# Fitting a helical minibinder to a bacterial DUF4365 protein

The chemical problem at this site was to cover exposed nonpolar side chains while accommodating the polar groups scattered among them. The target, a bacterial DUF4365 domain-containing protein, presented a surface built from helix, strand and loop, and the binder was a 66-residue minibinder with two helices. The structures and all effects on binding came from computational prediction, and none was measured.

Target sequence: MATGWNNQLTKQVGEYLAAAELCRRGFVAATFSGNVPHYDILASNEAGHHVAVQVKAILRSAWQFDVTKFVDVQLEGKKQVIGDCKPAPYRNLICIFIRLAEYGKDEFYILEWKSLQKLAVHSHCRYLERHGYIRPKKPDSMHLSIDTNDLREYRDNWSVLSDRVTE

Starting binder: DSIIEFIKFVIEINKKELKEIEKQLKEGDLNPENRRLLRYAYAVLEYTLEMSIKRLPKKEAKEKKS

In the starting model, the binder's first helix laid Phe6, Ile7, Phe9 and Val10 across the target strand around Val28 and Ala30. Its second helix ran along the target helix carrying Leu9, Val13, Tyr16 and Leu17. Each variant was made from the running best and compared with it.

## K59Y

Next to the starting design, the K59Y variant was predicted to bind the target better. Lys59, late in the binder's second helix, had made no lasting contact, whereas tyrosine rested against target Glu46. The ring probably supplied a firmer surface than the mobile lysine chain, although binder Leu38 lost touch with target Leu9. This variant became the running best.

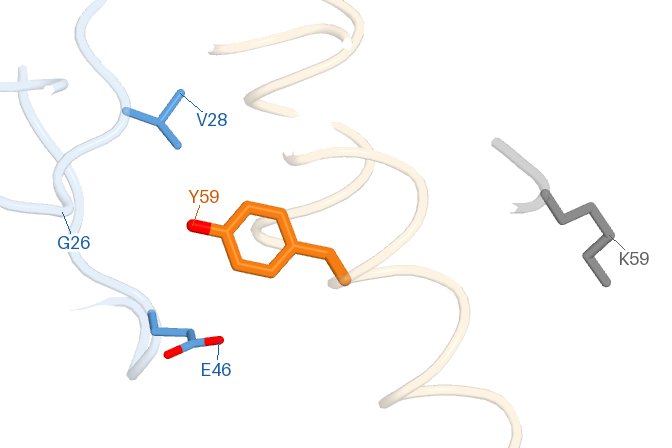
K59Y near target Gly26, Val28 and Glu46, with the old binder laid onto the new pose (old side chain gray, new one orange, target residues blue). Here and below, any dashes link polar atoms that lie close in one sampled model; the description keeps to bonds found in a majority of the models.

## E17W

Where E17W was made, the computed affinity fell sharply. Glu17, in the binder's first helix, had leaned on target Tyr16 and hydrogen-bonded to Thr31. Tryptophan touched target Tyr16 and Ser33, and binder Leu38 regained target Leu9, but the hydrogen bond was gone. Extra aromatic surface was apparently a poor trade for that bond, and Glu17 stayed.

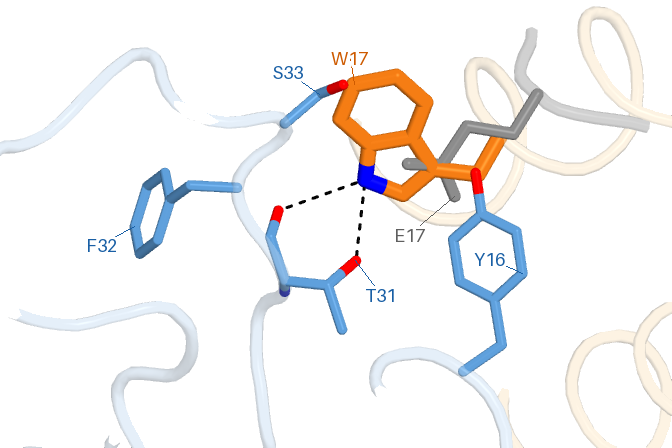
E17W beside target Tyr16, Thr31, Phe32 and Ser33.

## I3L

I3L left predicted binding essentially unchanged. Near the start of the binder's first helix, isoleucine had touched target Val28, and leucine met Glu46 instead. Moving the side chain's branch seemed merely to exchange one contact for another. Ile3 was retained.

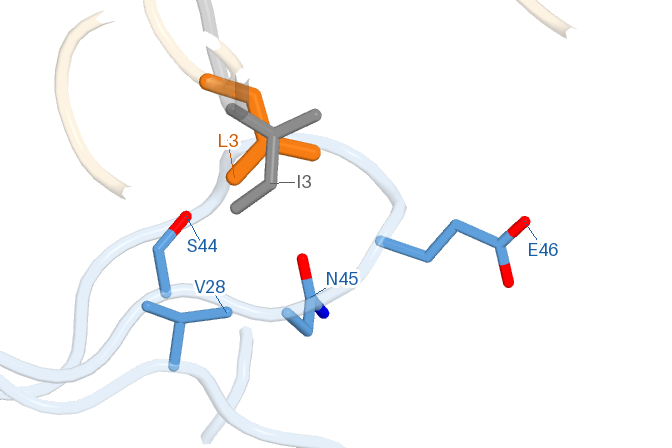
I3L near target Val28, Ser44, Asn45 and Glu46.

## E17K

The modelled complex bearing E17K was likely no different in stability from the running best. Like glutamate, the binder's lysine lay against target Tyr16 and hydrogen-bonded to Thr31, and it also bonded to that residue's backbone. A threonine hydroxyl can both donate and accept, which may explain why either charge served. The substitution was not carried forward.

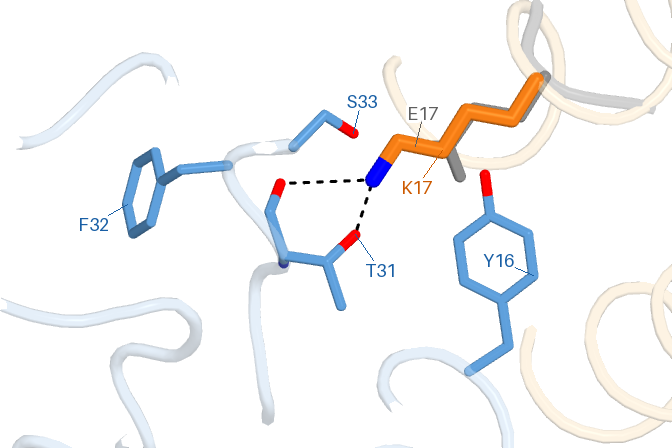
E17K with target Tyr16, Thr31, Phe32 and Ser33.

## A41K

Next to the running best, the A41K variant was predicted to bind far worse. Ala41, in the binder's second helix, had sat against target Tyr16. With lysine, the complex could not be modelled reliably, so the new contacts were unknown. A long side chain plausibly lacked room where a methyl group had fitted, and burying a charge could have added to the cost.

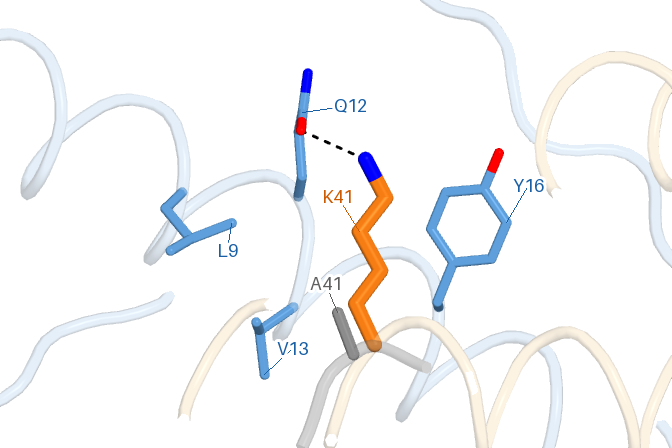
A41K facing target Leu9, Gln12, Val13 and Tyr16.

## Y59N

With Y59N, the expected affinity slipped. The binder's tyrosine had rested on target Glu46, but asparagine found no steady partner, and binder Phe6 also came away from target Ala30. Together with the original lysine, this suggested that the position benefited from a broad ring able to reach the target. Tyr59 stayed.

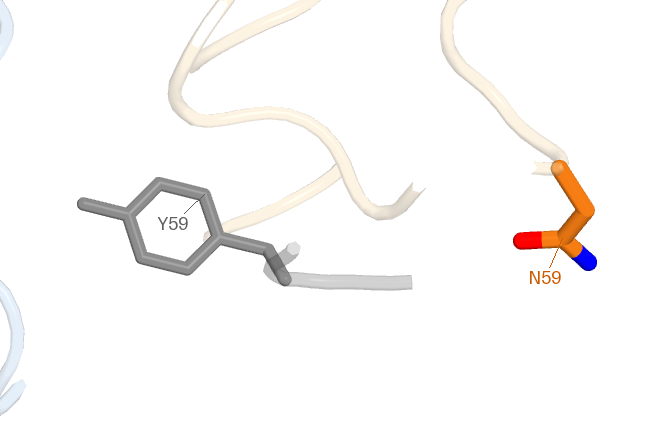
Y59N with the old binder laid onto the new pose and no target residue near enough to draw.

## L37F

L37F greatly weakened predicted binding. Leu37, early in the binder's second helix, had touched target Leu9, while the phenylalanine variant gave no trustworthy placement on the target. Both residues are hydrophobic, so shape was the likelier problem, with a wide, rigid ring perhaps crowding the facing helix. Leucine was kept.

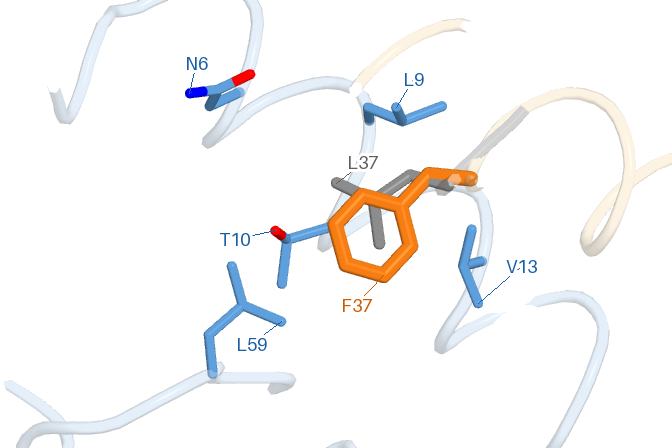
L37F among target Asn6, Leu9, Thr10, Val13 and Leu59.

## V10T and R55H

The complex bearing both V10T and R55H was predicted to be much looser than with the running best. Binder Val10 had covered target Val28, Ala29 and Ala30. Arg55, in the binder's second helix, had lain against target Gly26 and hydrogen-bonded to the backbone of Cys23 and Phe27.

The variant's binding arrangement was too uncertain to read. Threonine put a hydroxyl into a nonpolar position, and histidine lacked arginine's reach, so either or both could have been responsible. Neither was kept.

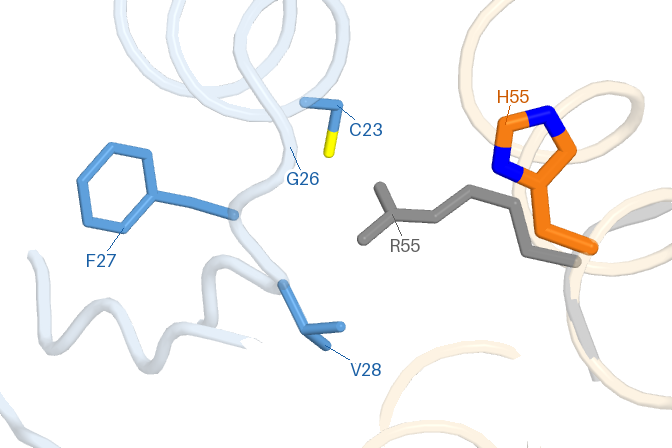
R55H near target Cys23, Gly26, Phe27 and Val28, with the variant laid onto the earlier design's pose.

## Y40L

Compared with the running best, the Y40L variant bound worse in the prediction. Tyr40, in the binder's second helix, had contacted target Val13, Leu17, Tyr103 and Asp106, hydrogen-bonding to the aspartate. Leucine reached only Val13. It was presumably too short to span from the target's helix to its loop, and it had no hydroxyl to offer. Tyr40 stayed.

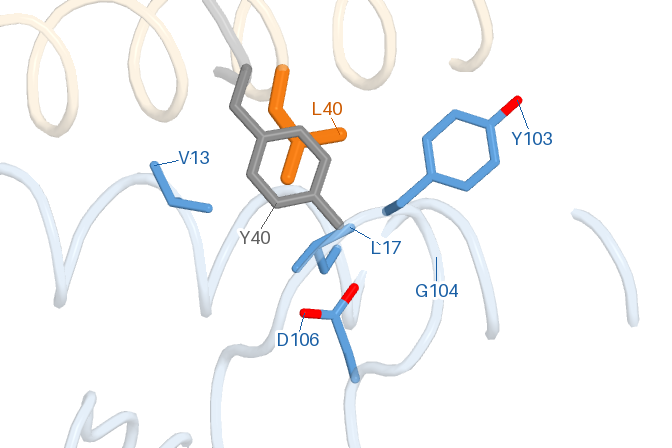
Y40L near target Val13, Leu17, Tyr103 and Asp106.

## A41M

Where A41M was made, the computed affinity dropped. The binder's alanine had touched target Tyr16, and methionine added Gln12 and Val13, but binder Asn34 lost target Trp5. Since this uncharged side chain also did worse than alanine, the position appeared short of space, with added bulk possibly disturbing neighbouring contacts. Ala41 was retained.

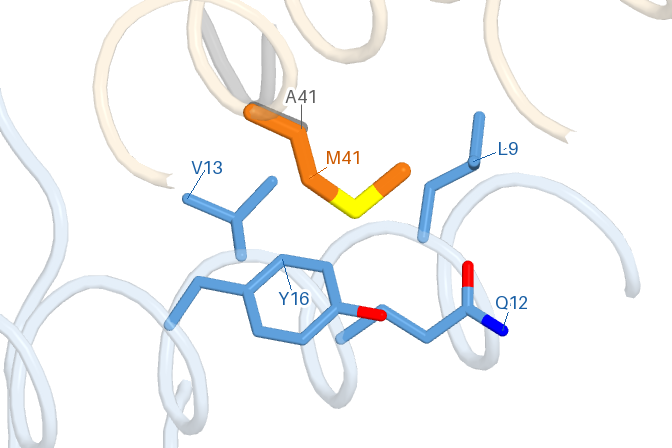
A41M facing target Leu9, Gln12, Val13 and Tyr16.

## E17M

E17M severely weakened predicted binding and was discarded. The binder's glutamate had contacted target Tyr16 and hydrogen-bonded to Thr31, whereas methionine yielded no dependable model of the complex. Glutamate and lysine had fared alike, and tryptophan and methionine had both fared badly. The simplest reading was that position 17 needed a long side chain with a polar tip for Thr31.

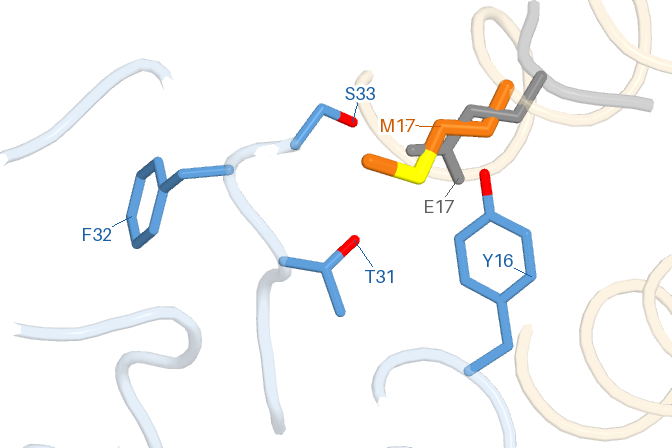
E17M beside target Tyr16, Thr31, Phe32 and Ser33.

## I13L and N34D

The modelled complex bearing I13L and N34D was likely tighter than with the running best. In the binder's first helix, Ile13 had lacked a steady contact, and leucine reached target Ala30. At the start of the second helix, Asp34 kept asparagine's contact with target Leu9 and its hydrogen bond to Asn6, but gave up Trp5. Binder Leu37 also gained target Leu59, and binder Leu38 recovered target Leu9.

Fuller nonpolar coverage may have helped, as may an aspartate near a helix's N-terminus, where negative charge is often stabilizing. Their contributions could not be separated, and both entered the running best.

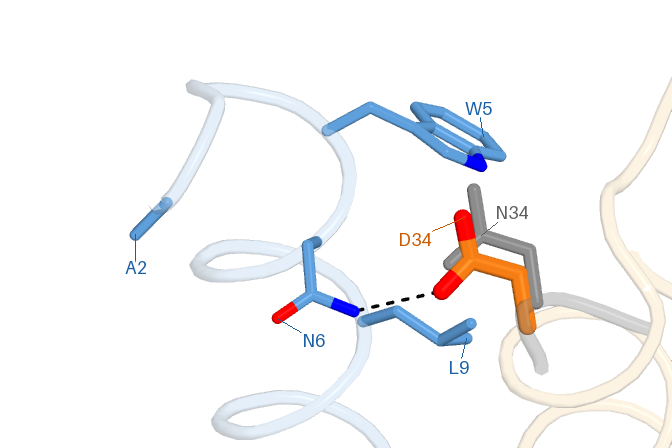
N34D near target Ala2, Trp5, Asn6 and Leu9.

## I21V

Next to the running best, the I21V variant was expected to bind better, and it was carried forward. Both isoleucine and valine, in the binder's first helix, only grazed target Gln12 and Tyr16. Binder Asp34 meanwhile lost its hydrogen bond to target Asn6. The contacts did not explain the improvement.

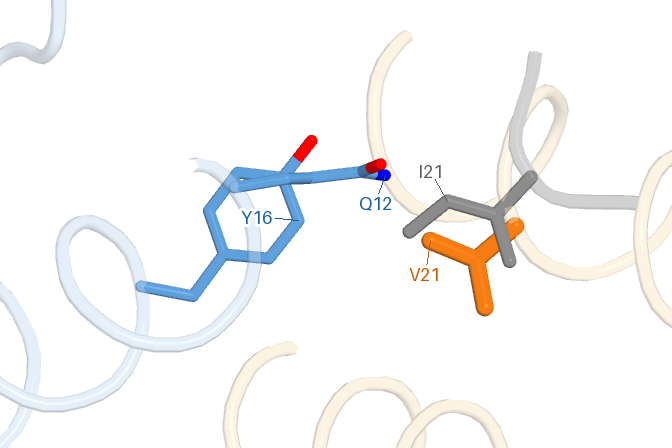
I21V near target Gln12 and Tyr16.

## V10L

With V10L, the predicted affinity declined. The binder's valine had covered target Val28, Ala29 and Ala30, while leucine left Ala29 and extended to Leu42 and Ala43. Binder Leu13 gained target Phe32, and binder Asn14 touched Ala30 and hydrogen-bonded to the Ala29 backbone.

However, binder Ile3 lost target Val28, and binder Phe6 lost both Val28 and Ala30. The longer side chain seemed to shift the first helix on the strand, costing more than it gained. Val10 stayed.

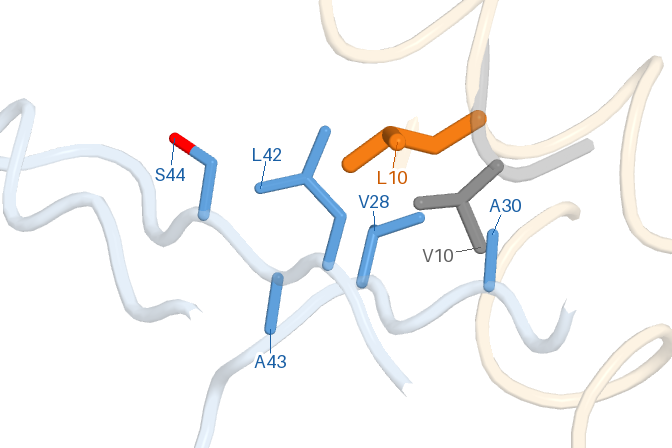
V10L by target Val28, Ala30, Leu42 and Ala43, with the old binder laid onto the new pose.

## M51E

M51E strengthened predicted binding and joined the running best. Methionine and glutamate both lay against target Cys23 from the binder's second helix, so the contacts offered no clear reason. One possibility was that glutamate steadied binder Arg55, a helical turn away, though this remained conjecture.

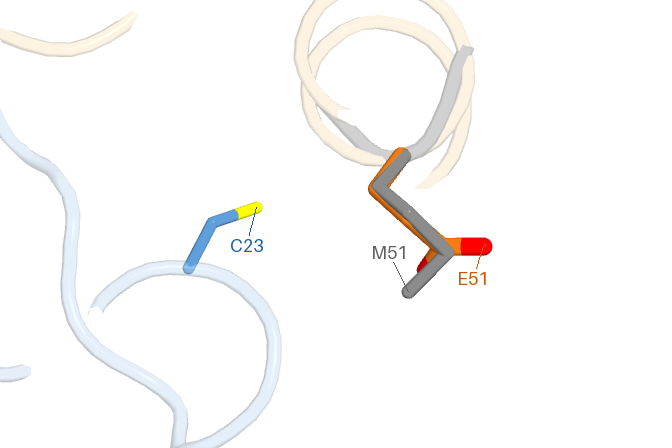
M51E next to target Cys23.

## Q24D and R55M

The complex bearing Q24D and R55M was computed to be far looser than with the running best. Binder Gln24, late in the first helix, had touched target Trp5 and hydrogen-bonded to Gln12, and the shorter aspartate held neither. Binder Met55 touched target Gly26 and Val28 but could not reproduce arginine's bonds to the Cys23 and Phe27 backbone.

Binder Ile3 and Tyr59 also lost target Val28, and binder Glu51 lost Cys23, although Tyr59 gained a hydrogen bond to the target's Glu46 backbone. Both substitutions removed polar links, so this variant alone could not divide the blame. Neither was kept.

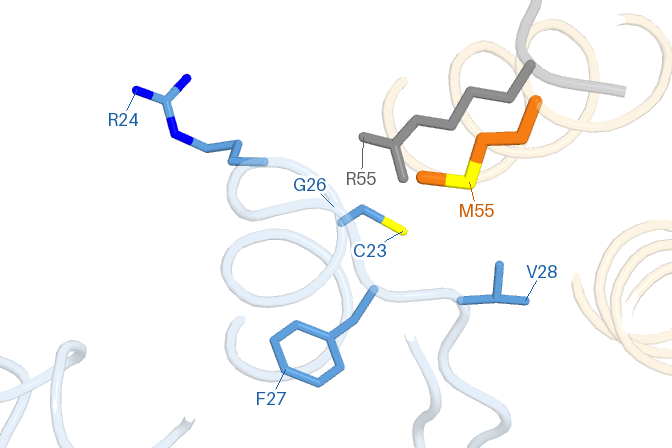
R55M, from the paired variant, near target Cys23, Gly26, Phe27 and Val28.

## Y40W

Next to the running best, the Y40W variant was predicted to bind much worse. The binder's tryptophan kept tyrosine's contacts with target Leu17, Tyr103 and Asp106 and added Val13, but it made no hydrogen bond to Asp106. Binder Phe9 gained target Phe32, while binder Ile3 and Tyr59 lost Val28 and binder Thr48 lost Cys23.

Both leucine and tryptophan had now forfeited the Asp106 bond, which pointed to the tyrosine hydroxyl as important. The bulkier indole may also have displaced the binder. Tyr40 stayed.

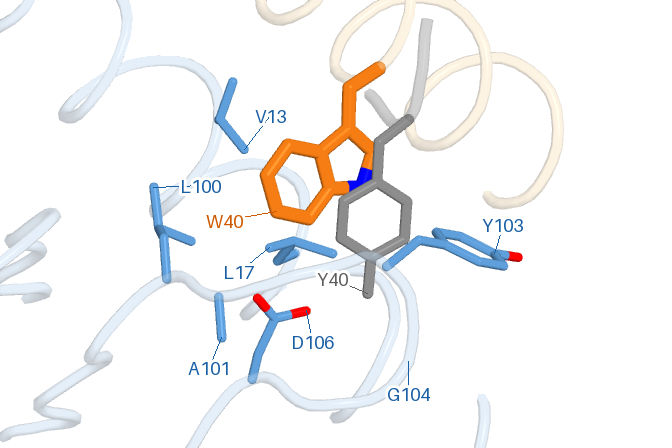
Y40W among target Val13, Leu17, Tyr103 and Asp106.

## R55M

Where R55M was made alone, the modelled affinity fell steeply. The binder's methionine touched target Phe27 and Val28, but arginine's hydrogen bonds to the Cys23 and Phe27 backbone disappeared. Binder Tyr47 gained target Ala20, while binder Ile3 left Val28, Glu51 left Cys23, and Glu33 lost its salt bridge to target Arg60.

This substitution was therefore enough for a large predicted loss without Q24D. Backbone carbonyls at the end of a helix often lack donors, and arginine's guanidinium probably supplied them here. Arg55 was retained.

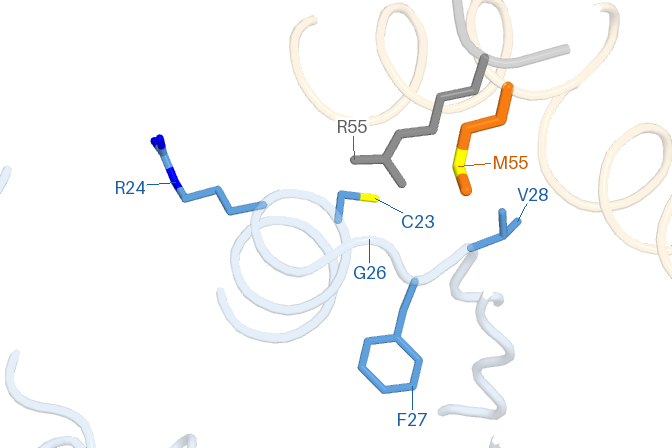
R55M near target Cys23, Arg24, Gly26, Phe27 and Val28.

## Y47Q

Y47Q made no clear difference to predicted binding. Tyr47, in the binder's second helix, had rested against target Arg24, and glutamine hydrogen-bonded to it instead. Arginine offers both a surface to lean on and hydrogen-bond donors, so the two arrangements were plausibly of similar value. Tyr47 was left in place.

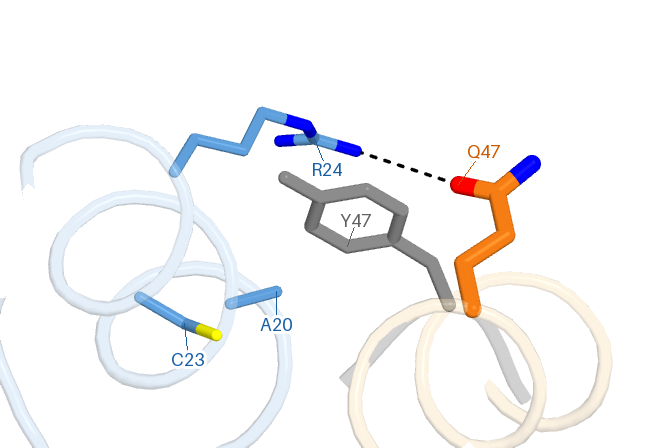
Y47Q near target Ala20, Cys23 and Arg24.

## The resulting design

The best design overall carried I13L, I21V, N34D, M51E and K59Y. It was predicted to bind far better than the starting design, and its interface was modelled with confidence.

Final binder: DSIIEFIKFVIELNKKELKEVEKQLKEGDLNPEDRRLLRYAYAVLEYTLEESIKRLPKYEAKEKKS

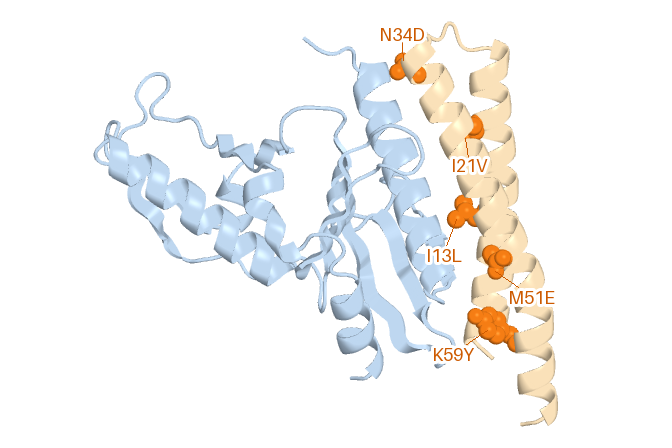
The whole final complex, with the target pale blue, the binder pale orange and the side chains that differed from the start as orange spheres.

## What this target wanted from a binder

The predictions favored a close nonpolar fit secured by well-placed hydrogen bonds. Binder Phe6, Val10 and Leu13 covered the target strand around Val28 and Ala30, while Leu38, Val44 and Leu45 lined the target helix. Binder position 40 did best with tyrosine bonded to target Asp106, and position 55 with arginine bonded to the target's Cys23 and Phe27 backbone. Position 17 called for a long polar side chain, of either charge, reaching target Thr31.

Tyrosine at binder position 59, against target Glu46, was also favored, as were Val21 and Glu51 for less evident reasons. Leu13 and Asp34 were supported only as a pair. Positions 3 and 47 tolerated the alternatives tried.

The predictions argued against enlarging binder Val10, Leu37 or Ala41, and against trading the hydrogen bonds at positions 17, 40 and 55 for hydrophobic surface. Several such substitutions touched additional target residues and still lowered the predicted affinity.